# Editing a nanobody against a YxcD family protein

How does a binder hold on to a surface that mixes acids, bases and aromatic rings? Burying a charge costs it its water, so it usually needs a polar partner, while a ring favors close nonpolar company. Our target, a YxcD family protein from Alicyclobacillus (possibly one domain of it), poses this problem on a largely helical face.

Target sequence: MFGRNRRDFELSEPDIADACCDFIANRLGCMPQDVLVQLTFSDEDGFGAEITVRGIREKPMQQLDLIDAIQEYVADRDRFRGGDSGVTHVELQFAEHRGVYAIVQFL

Starting nanobody: QVQLQESGGGLVQAGGSLRLSCAASGNTFSIRFMGWYRQAPGKEREFVAGISYSGTDYADSVKGRFTISRDNAKNTVYLQMNSLKPEDTAVYYCAATTYRSPNIYWGQGTQVTVSS

Predicted complex (target, then binder):
Amino acid sequence: MFGRNRRDFELSEPDIADACCDFIANRLGCMPQDVLVQLTFSDEDGFGAEITVRGIREKPMQQLDLIDAIQEYVADRDRFRGGDSGVTHVELQFAEHRGVYAIVQFL
Amino acid sequence: QVQLQESGGGLVQAGGSLRLSCAASGNTFSIRFMGWYRQAPGKEREFVAGISYSGTDYADSVKGRFTISRDNAKNTVYLQMNSLKPEDTAVYYCAATTYRSPNIYWGQGTQVTVSS
């Protein structure tokens, strides 16, 4: 994002899953296409994601991992667009009809 | 390492159209974002359009006139430029970023000239 035309925006469940695929691929040294992400939400455990890489179950992502993945994804996208924002606030949300989504603010 | 090669530039009259192509080679599986920048004489290089697996993005000055698309089988990104204006005259550069690197890879550029 170039300039000060920023507002809260939302990432859909597929966008969050893509961010998680990138996050896992970077840390495991594999390709994002190898990673399957299933986002989760429960009243007991909060937000998370089940991770499978090439058919093998990996350590699940917890809420802080999701936030980190989203922040990395958004920062990289903003940098490619010529932006200079470094800091975001991420708020994970759940709605039964919509699934998991995120509200992202540049600070 | 990623190498980018642009093609499709040229001279066109105002109101006309051009289609730019950018072919990626090398470690293309590591590419995260691809897109286009442009630089007019005496001006800074500016973002035009970008594409990732999750979507597309455009500079305000080209929205509704330019369309970015991707052919994953060919590792090629296209910029369809319609309703061209003299202000669109610039060298257009393909750009890409990869996982695990903050650096932007650049092509050599292709000249687009829009005459009135």
């Amino acid at each position: 994002m170039f300039g000060r035309n920023r507002r809260d925006f939302e990432l859909s469940e597929p966008d969050i899953a893509d961010a998680c695929c990138d996050f896992i691929a970077n840390r495991l040294g594999c390709m994002p296409q190898d990673v399957l992400v299933q986002l989760t939400f429960s009243d007991e455990d909060g937000f998370g994601a089940e991770i499978t890489v090439r058919g093998i179950r990996e350590k699940p992502m917890q809420q802080l991992d999701l936030i980190d993945a989203i922040q990395e994804y958004v920062a990289d996208r903003d940098r490619f667009r010529g932006g200079d924002s470094g800091v975001t606030h991420v708020e994970l949300q759940f709605a039964e009809h919509r699934g998991v989504y995120a509200i992202v603010q540049f600070l | 390492q990623v190498q980018l090669q642009e093609s499709g530039g040229g001279l066109v009259q105002a109101g006309g159209s051009l289609r730019l192509s950018c072919a990626a080679s090398g470690n293309t599986f590591s590419i995260r974002f691809m897109g286009w920048y442009r630089q007019a004489p005496g001006k800074e290089r500016e973002f035009v359009a970008g594409i990732s697996y999750s979507g597309t993005d455009y500079a305000d000055s080209v929205k509704g006139r330019f369309t970015i698309s991707r052919d994953n089988a060919k590792n090629t990104v296209y910029l369809q430029m319609n309703s061209l204006k003299p202000e669109d005259t610039a060298v257009y550069y393909c750009a890409a970023t990869t996982y695990r690197s903050p650096n932007i890879y650049w092509g050599q550029g292709t000249q687009v000239t829009v005459s009135s």

All structures and outcomes here come from a computer model's assessment of the interface, not from measurement. Numbering runs sequentially along each chain, without an antibody scheme. Edits are always in the binder, and each candidate is built from and compared with the working design, the best so far.

## Phe33Ala + Ser54Ala + Ala95Tyr

Binder Phe33 lies against target Asp76, Arg77 and Phe80, Ser54 hydrogen-bonds to target Tyr73, and Ala95 touches target Phe80. What happens when two side chains shrink and one grows?

Result: The modelled interface deteriorates sharply, and the binder has no reliable placement. Removing one ring near target Phe80 and crowding in another may be responsible, but the edits cannot be separated.

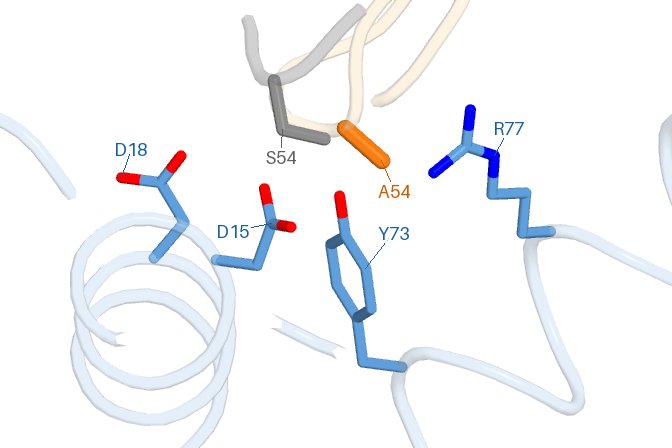
Ser54Ala, overlaid on the earlier pose near target Asp15, Asp18, Tyr73 and Arg77, with the old side chain gray, the new one orange and the target blue. The close-ups each come from a single predicted structure, whose polar contacts are dashed; the discussion ignores those that don't recur across predictions.

## Phe29Asp + Ser54Asn

Binder Phe29 rests on target Met31, and Ser54 bonds to target Tyr73. How do an acid and an amide fare in their places?

Result: The prediction is essentially unchanged. Asp29 only grazes target Met31 and Gln33, while Asn54 keeps the hydrogen bond and adds contact with target Asp15. The ring at 29 seems dispensable, unless the edits offset each other.

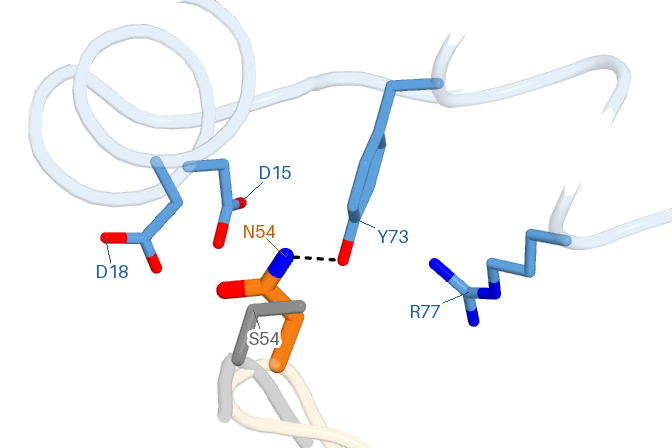
Ser54Asn beside target Asp15, Asp18, Tyr73 and Arg77.

## Tyr99Trp + Arg100Ala

In CDR3, Tyr99 contacts target Asn26 and Pro32, and Arg100 hydrogen-bonds to the target backbone at Ala25 and Asn26. What follows from enlarging the ring and trimming the arginine?

Result: By the model, binding is about as likely as before. Trp99 lies against target Asp22 and Asn26, and Ala100 merely brushes Asn26. Another aromatic apparently serves at 99, and the arginine's bonds look expendable.

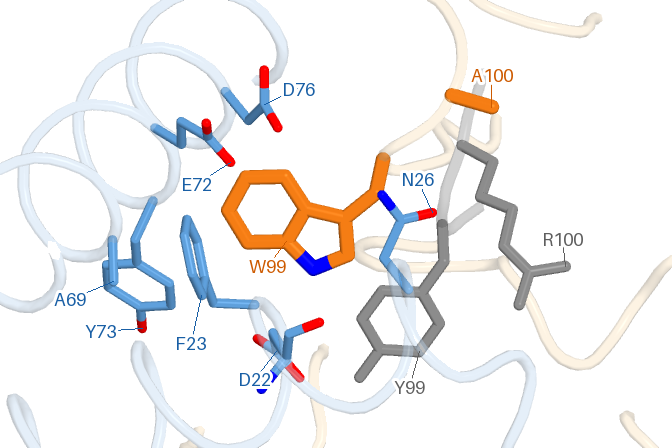
Tyr99Trp + Arg100Ala, with target residues including Asp22, Phe23, Asn26 and Glu72.

## Asp57Glu

Asp57, in CDR2, forms a salt bridge with target Arg81. Does one more methylene matter?

Result: It brings a predicted loss, and the pose becomes uncertain. Since the charge is preserved, the pairing probably depends on the carboxylate's exact position.

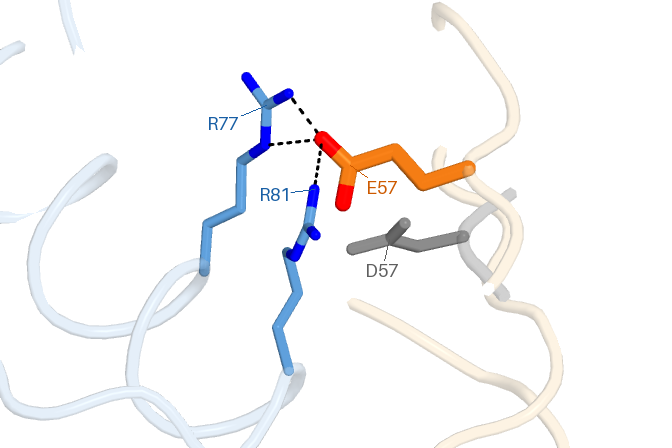
Asp57Glu near target Arg77 and Arg81.

## Ser30Thr + Thr56Trp

Binder Ser30 just reaches target Met31, and Thr56 has no lasting partner. What does extra bulk do here?

Result: The modelled interface holds level. Neither new side chain keeps hold of the target, which likely explains the indifference, although binder Ser54 picks up a hydrogen bond to target Asp18.

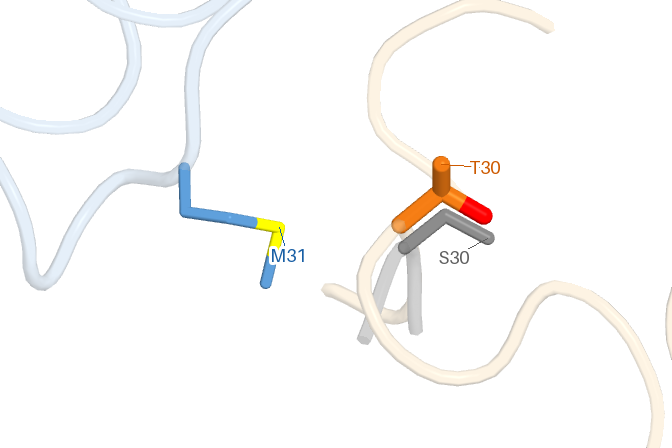
Ser30Thr near target Met31.

## Arg32Phe + Pro102Val

Arg32, in CDR1, forms salt bridges with target Asp22 and Asp76, while Pro102 skims target Arg79. How do two nonpolar replacements compare?

Result: The predicted loss is large, with no dependable pose. Phenylalanine cannot neutralize two carboxylates, making it the likelier cause, though removing the proline could also loosen CDR3.

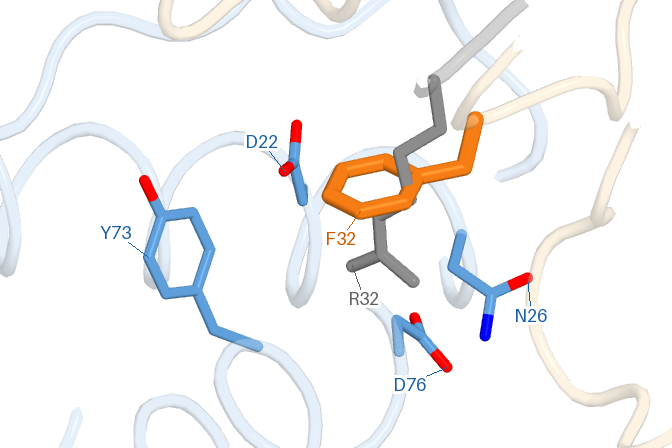
Arg32Phe among target Asp22, Asn26, Tyr73 and Asp76.

## Ser52Asn + Ser54Ile

Both binder serines are near target Tyr73: Ser52 touches it lightly and Ser54 hydrogen-bonds to it. What if they become an amide and a branched hydrocarbon?

Result: This candidate is less likely to bind, by the model, which cannot place it with confidence. Isoleucine's branching may fit poorly, or Asn52 may disturb the loop.

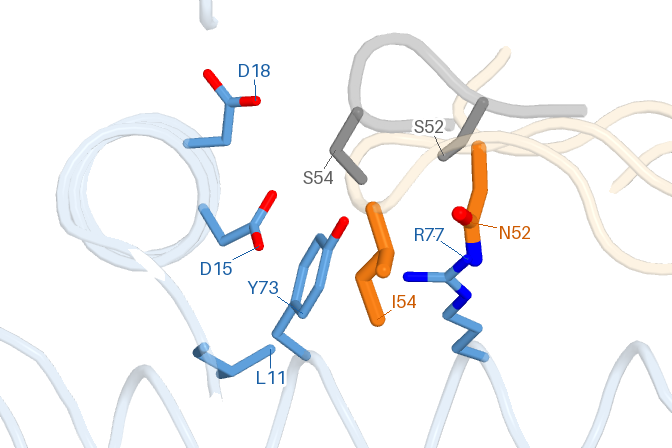
Ser52Asn + Ser54Ile, overlaid on the earlier pose near target Asp15, Asp18, Tyr73 and Arg77.

## Thr97Leu + Arg100Ser

Binder Thr97 sits against target Phe80, and Arg100 bonds to the backbone of target Ala25 and Asn26. What do a greasier residue and a smaller one accomplish?

Result: The modelled interface improves, and this becomes the working design. Leu97 contacts both Asp76 and Phe80 of the target, while Ser100 hardly reaches Asn26. Fuller nonpolar cover of Phe80 is a plausible reason, though neither edit is tested alone.

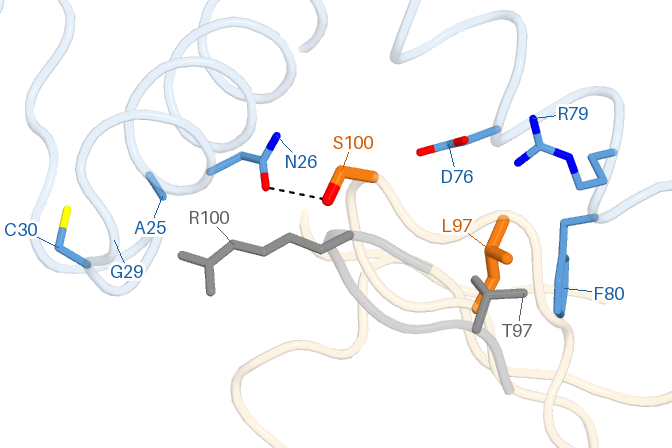
Thr97Leu + Arg100Ser, with target residues including Asn26, Asp76, Arg79 and Phe80.

## Gly35Ala + Ser54Asp

Binder Gly35 sits at the edge of target Phe80. Ser54 now hydrogen-bonds to target Asp15 and Tyr73 and, through its backbone, to Asp18. What comes of adding a methyl group and a charge?

Result: Predicted binding falls steeply, and no clear pose emerges. Asp54 would face two target acids, suggesting repulsion, and Ala35 might crowd Phe80.

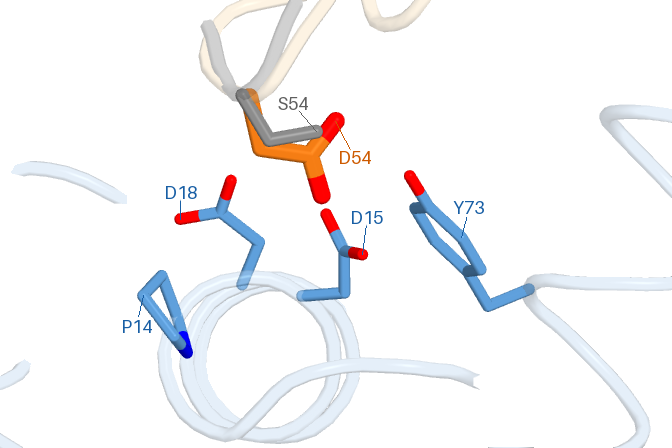
Ser54Asp, overlaid on the earlier pose near target Pro14, Asp15, Asp18 and Tyr73.

## Thr98Arg

Binder Thr98 makes only glancing contact with target Asp76. What does a long, positive side chain do there?

Result: It gives a predicted gain and joins the working design. Arg98 itself remains marginal to Asp76, so its own contacts do not explain this. Elsewhere, binder Asp57 gains a salt bridge to target Arg77, Arg32 bonds to the target's Ala19 backbone, and Phe29 meets target Cys30, while Tyr99 leaves target Ala25, Cys30 and Pro32. The effect may be indirect, through a reseating of the loops.

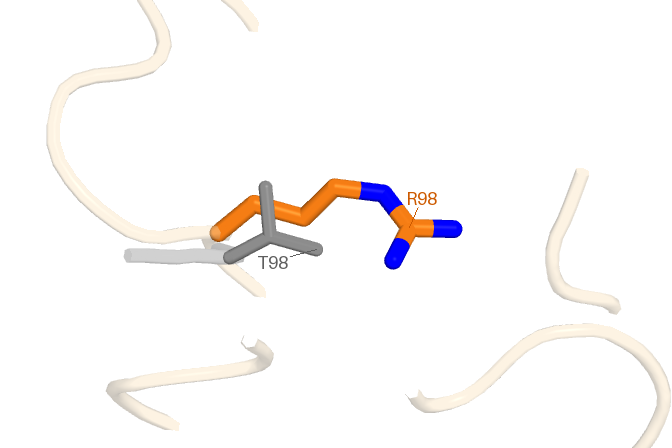
Thr98Arg, with no target residue close enough to be drawn.

## Asp57His

Binder Asp57 now pairs with both Arg77 and Arg81 of the target. How does an imidazole compare?

Result: The modelled interface deteriorates badly, leaving the placement in doubt. Histidine is bulkier and offers no negative charge, so it presumably satisfies neither arginine.

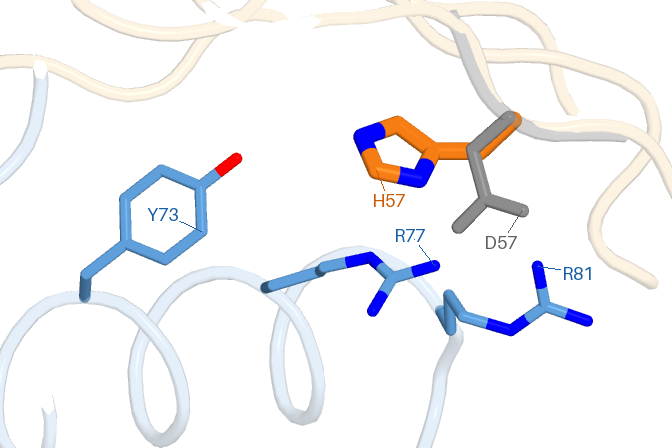
Asp57His, overlaid on the earlier pose near target Tyr73, Arg77 and Arg81.

## Tyr53Phe + Asp57Asn + Leu97Ala

Binder Tyr53 grazes target Asp18, Asp57 bridges the two target arginines, and Leu97 contacts target Asp76, Arg79 and Phe80. What is the effect of giving up a hydroxyl, a charge and some bulk?

Result: The model finds binding much less likely and settles on no pose. Asparagine has aspartate's shape without its charge, and alanine would uncover Phe80. Either could account for the loss.

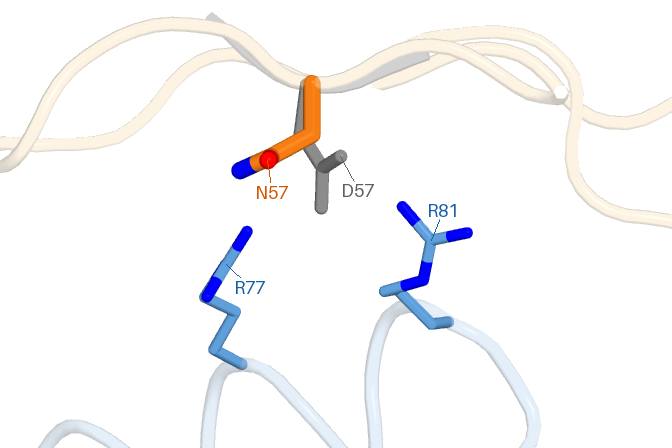
Asp57Asn, overlaid on the earlier pose near target Arg77 and Arg81.

## Tyr99Arg

Binder Tyr99 now nestles among target Asp22, Phe23, Asn26 and Glu72, hydrogen-bonding to Arg27 and Glu72. With acids nearby, how does arginine fare?

Result: A large predicted loss follows. Arg99 does form a salt bridge with target Asp22 and touches Pro32, but the other partners are gone, as are the binder's Phe29 contact with Cys30 and Arg32 bond to Ala19. One ion pair apparently cannot replace a well-seated ring.

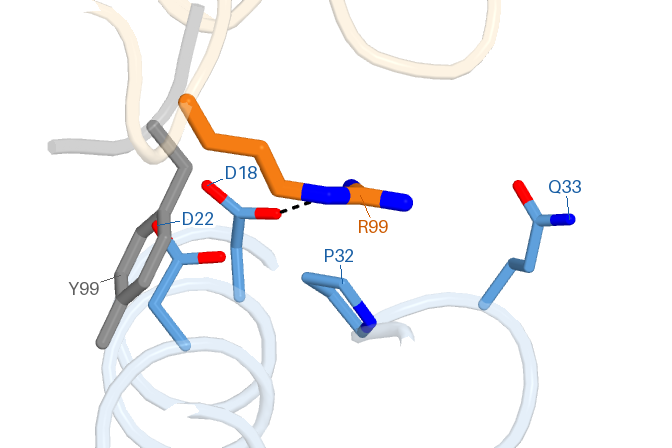
Tyr99Arg, with the old binder overlaid on the new pose, near target Asp18, Asp22, Pro32 and Gln33.

## Phe29Trp + Phe33Leu + Tyr99Asn

Binder Phe29 contacts target Cys30 and Met31. Phe33 spans target Tyr73, Asp76, Arg77 and Phe80, and Tyr99 sits by target Phe23 and Glu72. What if all three rings are exchanged?

Result: The modelled interface deteriorates greatly. Trp29 scarcely meets Met31, Leu33 misses Tyr73, and Asn99 retains only Asn26. Binder Arg32 also loses contact with target Ala19, Tyr73 and Asp76. New contacts from binder Ser52, Tyr53 and Tyr58 seem unable to offset this thinning of the center.

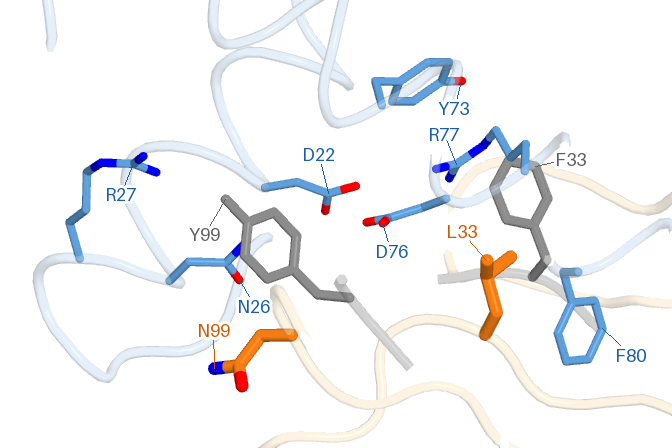
Phe33Leu + Tyr99Asn, with target residues including Asn26, Tyr73, Asp76 and Phe80.

## Ser54Met + Tyr58Arg + Ser101Ala

Binder Ser54 hydrogen-bonds to target Asp15 and touches Asp18. Tyr58 brushes target Arg81, and Ser101 brushes target Asp76 and Arg79. How does this mixed set behave?

Result: By the model, this candidate is more likely to bind, and it becomes the working design. Met54 stretches across target Asp15, Asp18, Ala19 and Tyr73, Ala101 makes a backbone hydrogen bond to Arg79, and Arg58 stays peripheral. Binder Tyr53 gains target Cys21, Asp22 and Pro32, while Phe29 leaves Cys30 and Met31 and Arg32 loses its Ala19 bond. Broader CDR2 contact may explain the gain, but the credit cannot be divided.

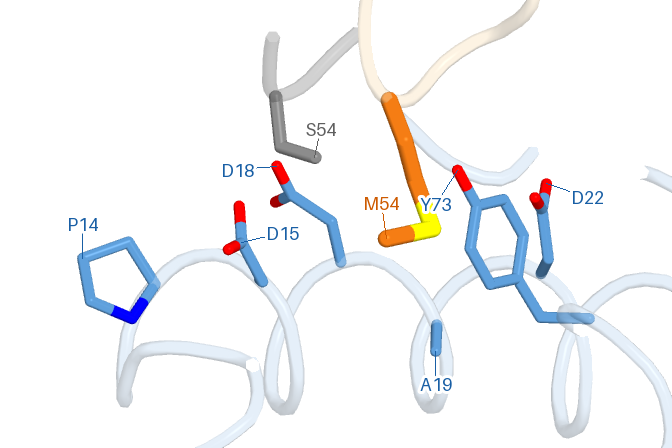
Ser54Met, with target residues including Asp15, Asp18, Ala19 and Tyr73.

## Phe33Tyr + Met54Phe + Tyr99Asp

Binder Phe33 lies along the target from Tyr73 to Phe80, Met54 covers target Asp15, Asp18, Ala19 and Tyr73, and Tyr99 hydrogen-bonds to target Glu72. What do an added hydroxyl, a rigid ring and an acid bring?

Result: They bring a heavy predicted loss and no trustworthy pose. Asp99 would put negative charge near target Asp22 and Glu72, and the other two edits may add crowding.

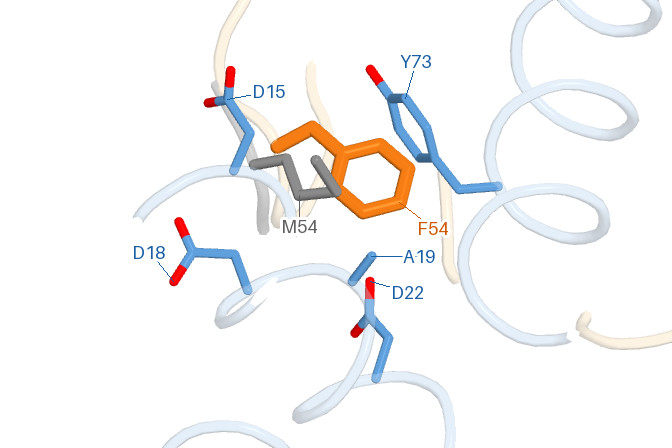
Met54Phe, overlaid on the earlier pose near target Asp15, Asp18, Ala19, Asp22 and Tyr73.

## The resulting design

The best design carries Ser54Met + Tyr58Arg + Thr97Leu + Thr98Arg + Arg100Ser + Ser101Ala. Its interface is confidently modelled, with a large predicted gain over the start.

Final sequence: QVQLQESGGGLVQAGGSLRLSCAASGNTFSIRFMGWYRQAPGKEREFVAGISYMGTDRADSVKGRFTISRDNAKNTVYLQMNSLKPEDTAVYYCAALRYSAPNIYWGQGTQVTVSS

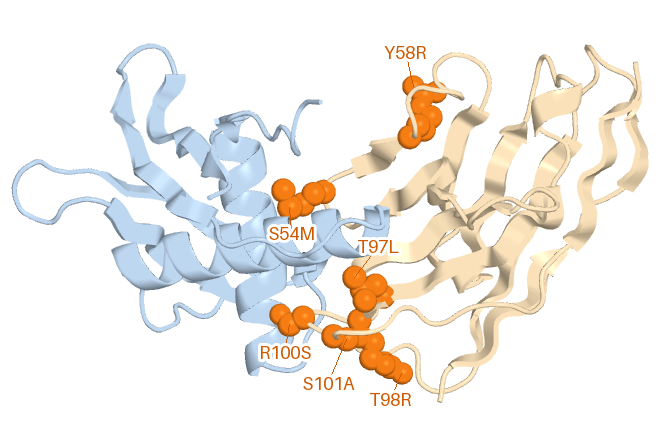
The whole final complex, with the target pale blue, the binder pale orange and the changed side chains as orange spheres.

## What this target asks of a binder

The predictions favor nonpolar cover for target Phe80, supplied by binder Phe33, Tyr37, Phe47, Ala95, Leu97 and Ile104. Around it they favor matched charges: binder Arg32 against target Asp22 and Asp76, and Asp57 against target Arg77 and Arg81. Even glutamate is a poorer choice at 57.

They also favor an aromatic at binder position 99 and an uncharged residue at 54, where flexible methionine joins Tyr53 in covering the target helix around Asp18. Arginine at 98 helps, for unclear reasons, while binder positions 29, 30, 56 and 100 appear tolerant.

The model argues against removing the charges at 32 and 57, replacing the ring at 33 or 99 with a nonaromatic residue, and setting an acid at 54 or 99 beside the target's own. Of these warnings, only those for the charge at 57 and the ring at 99 are backed by single edits.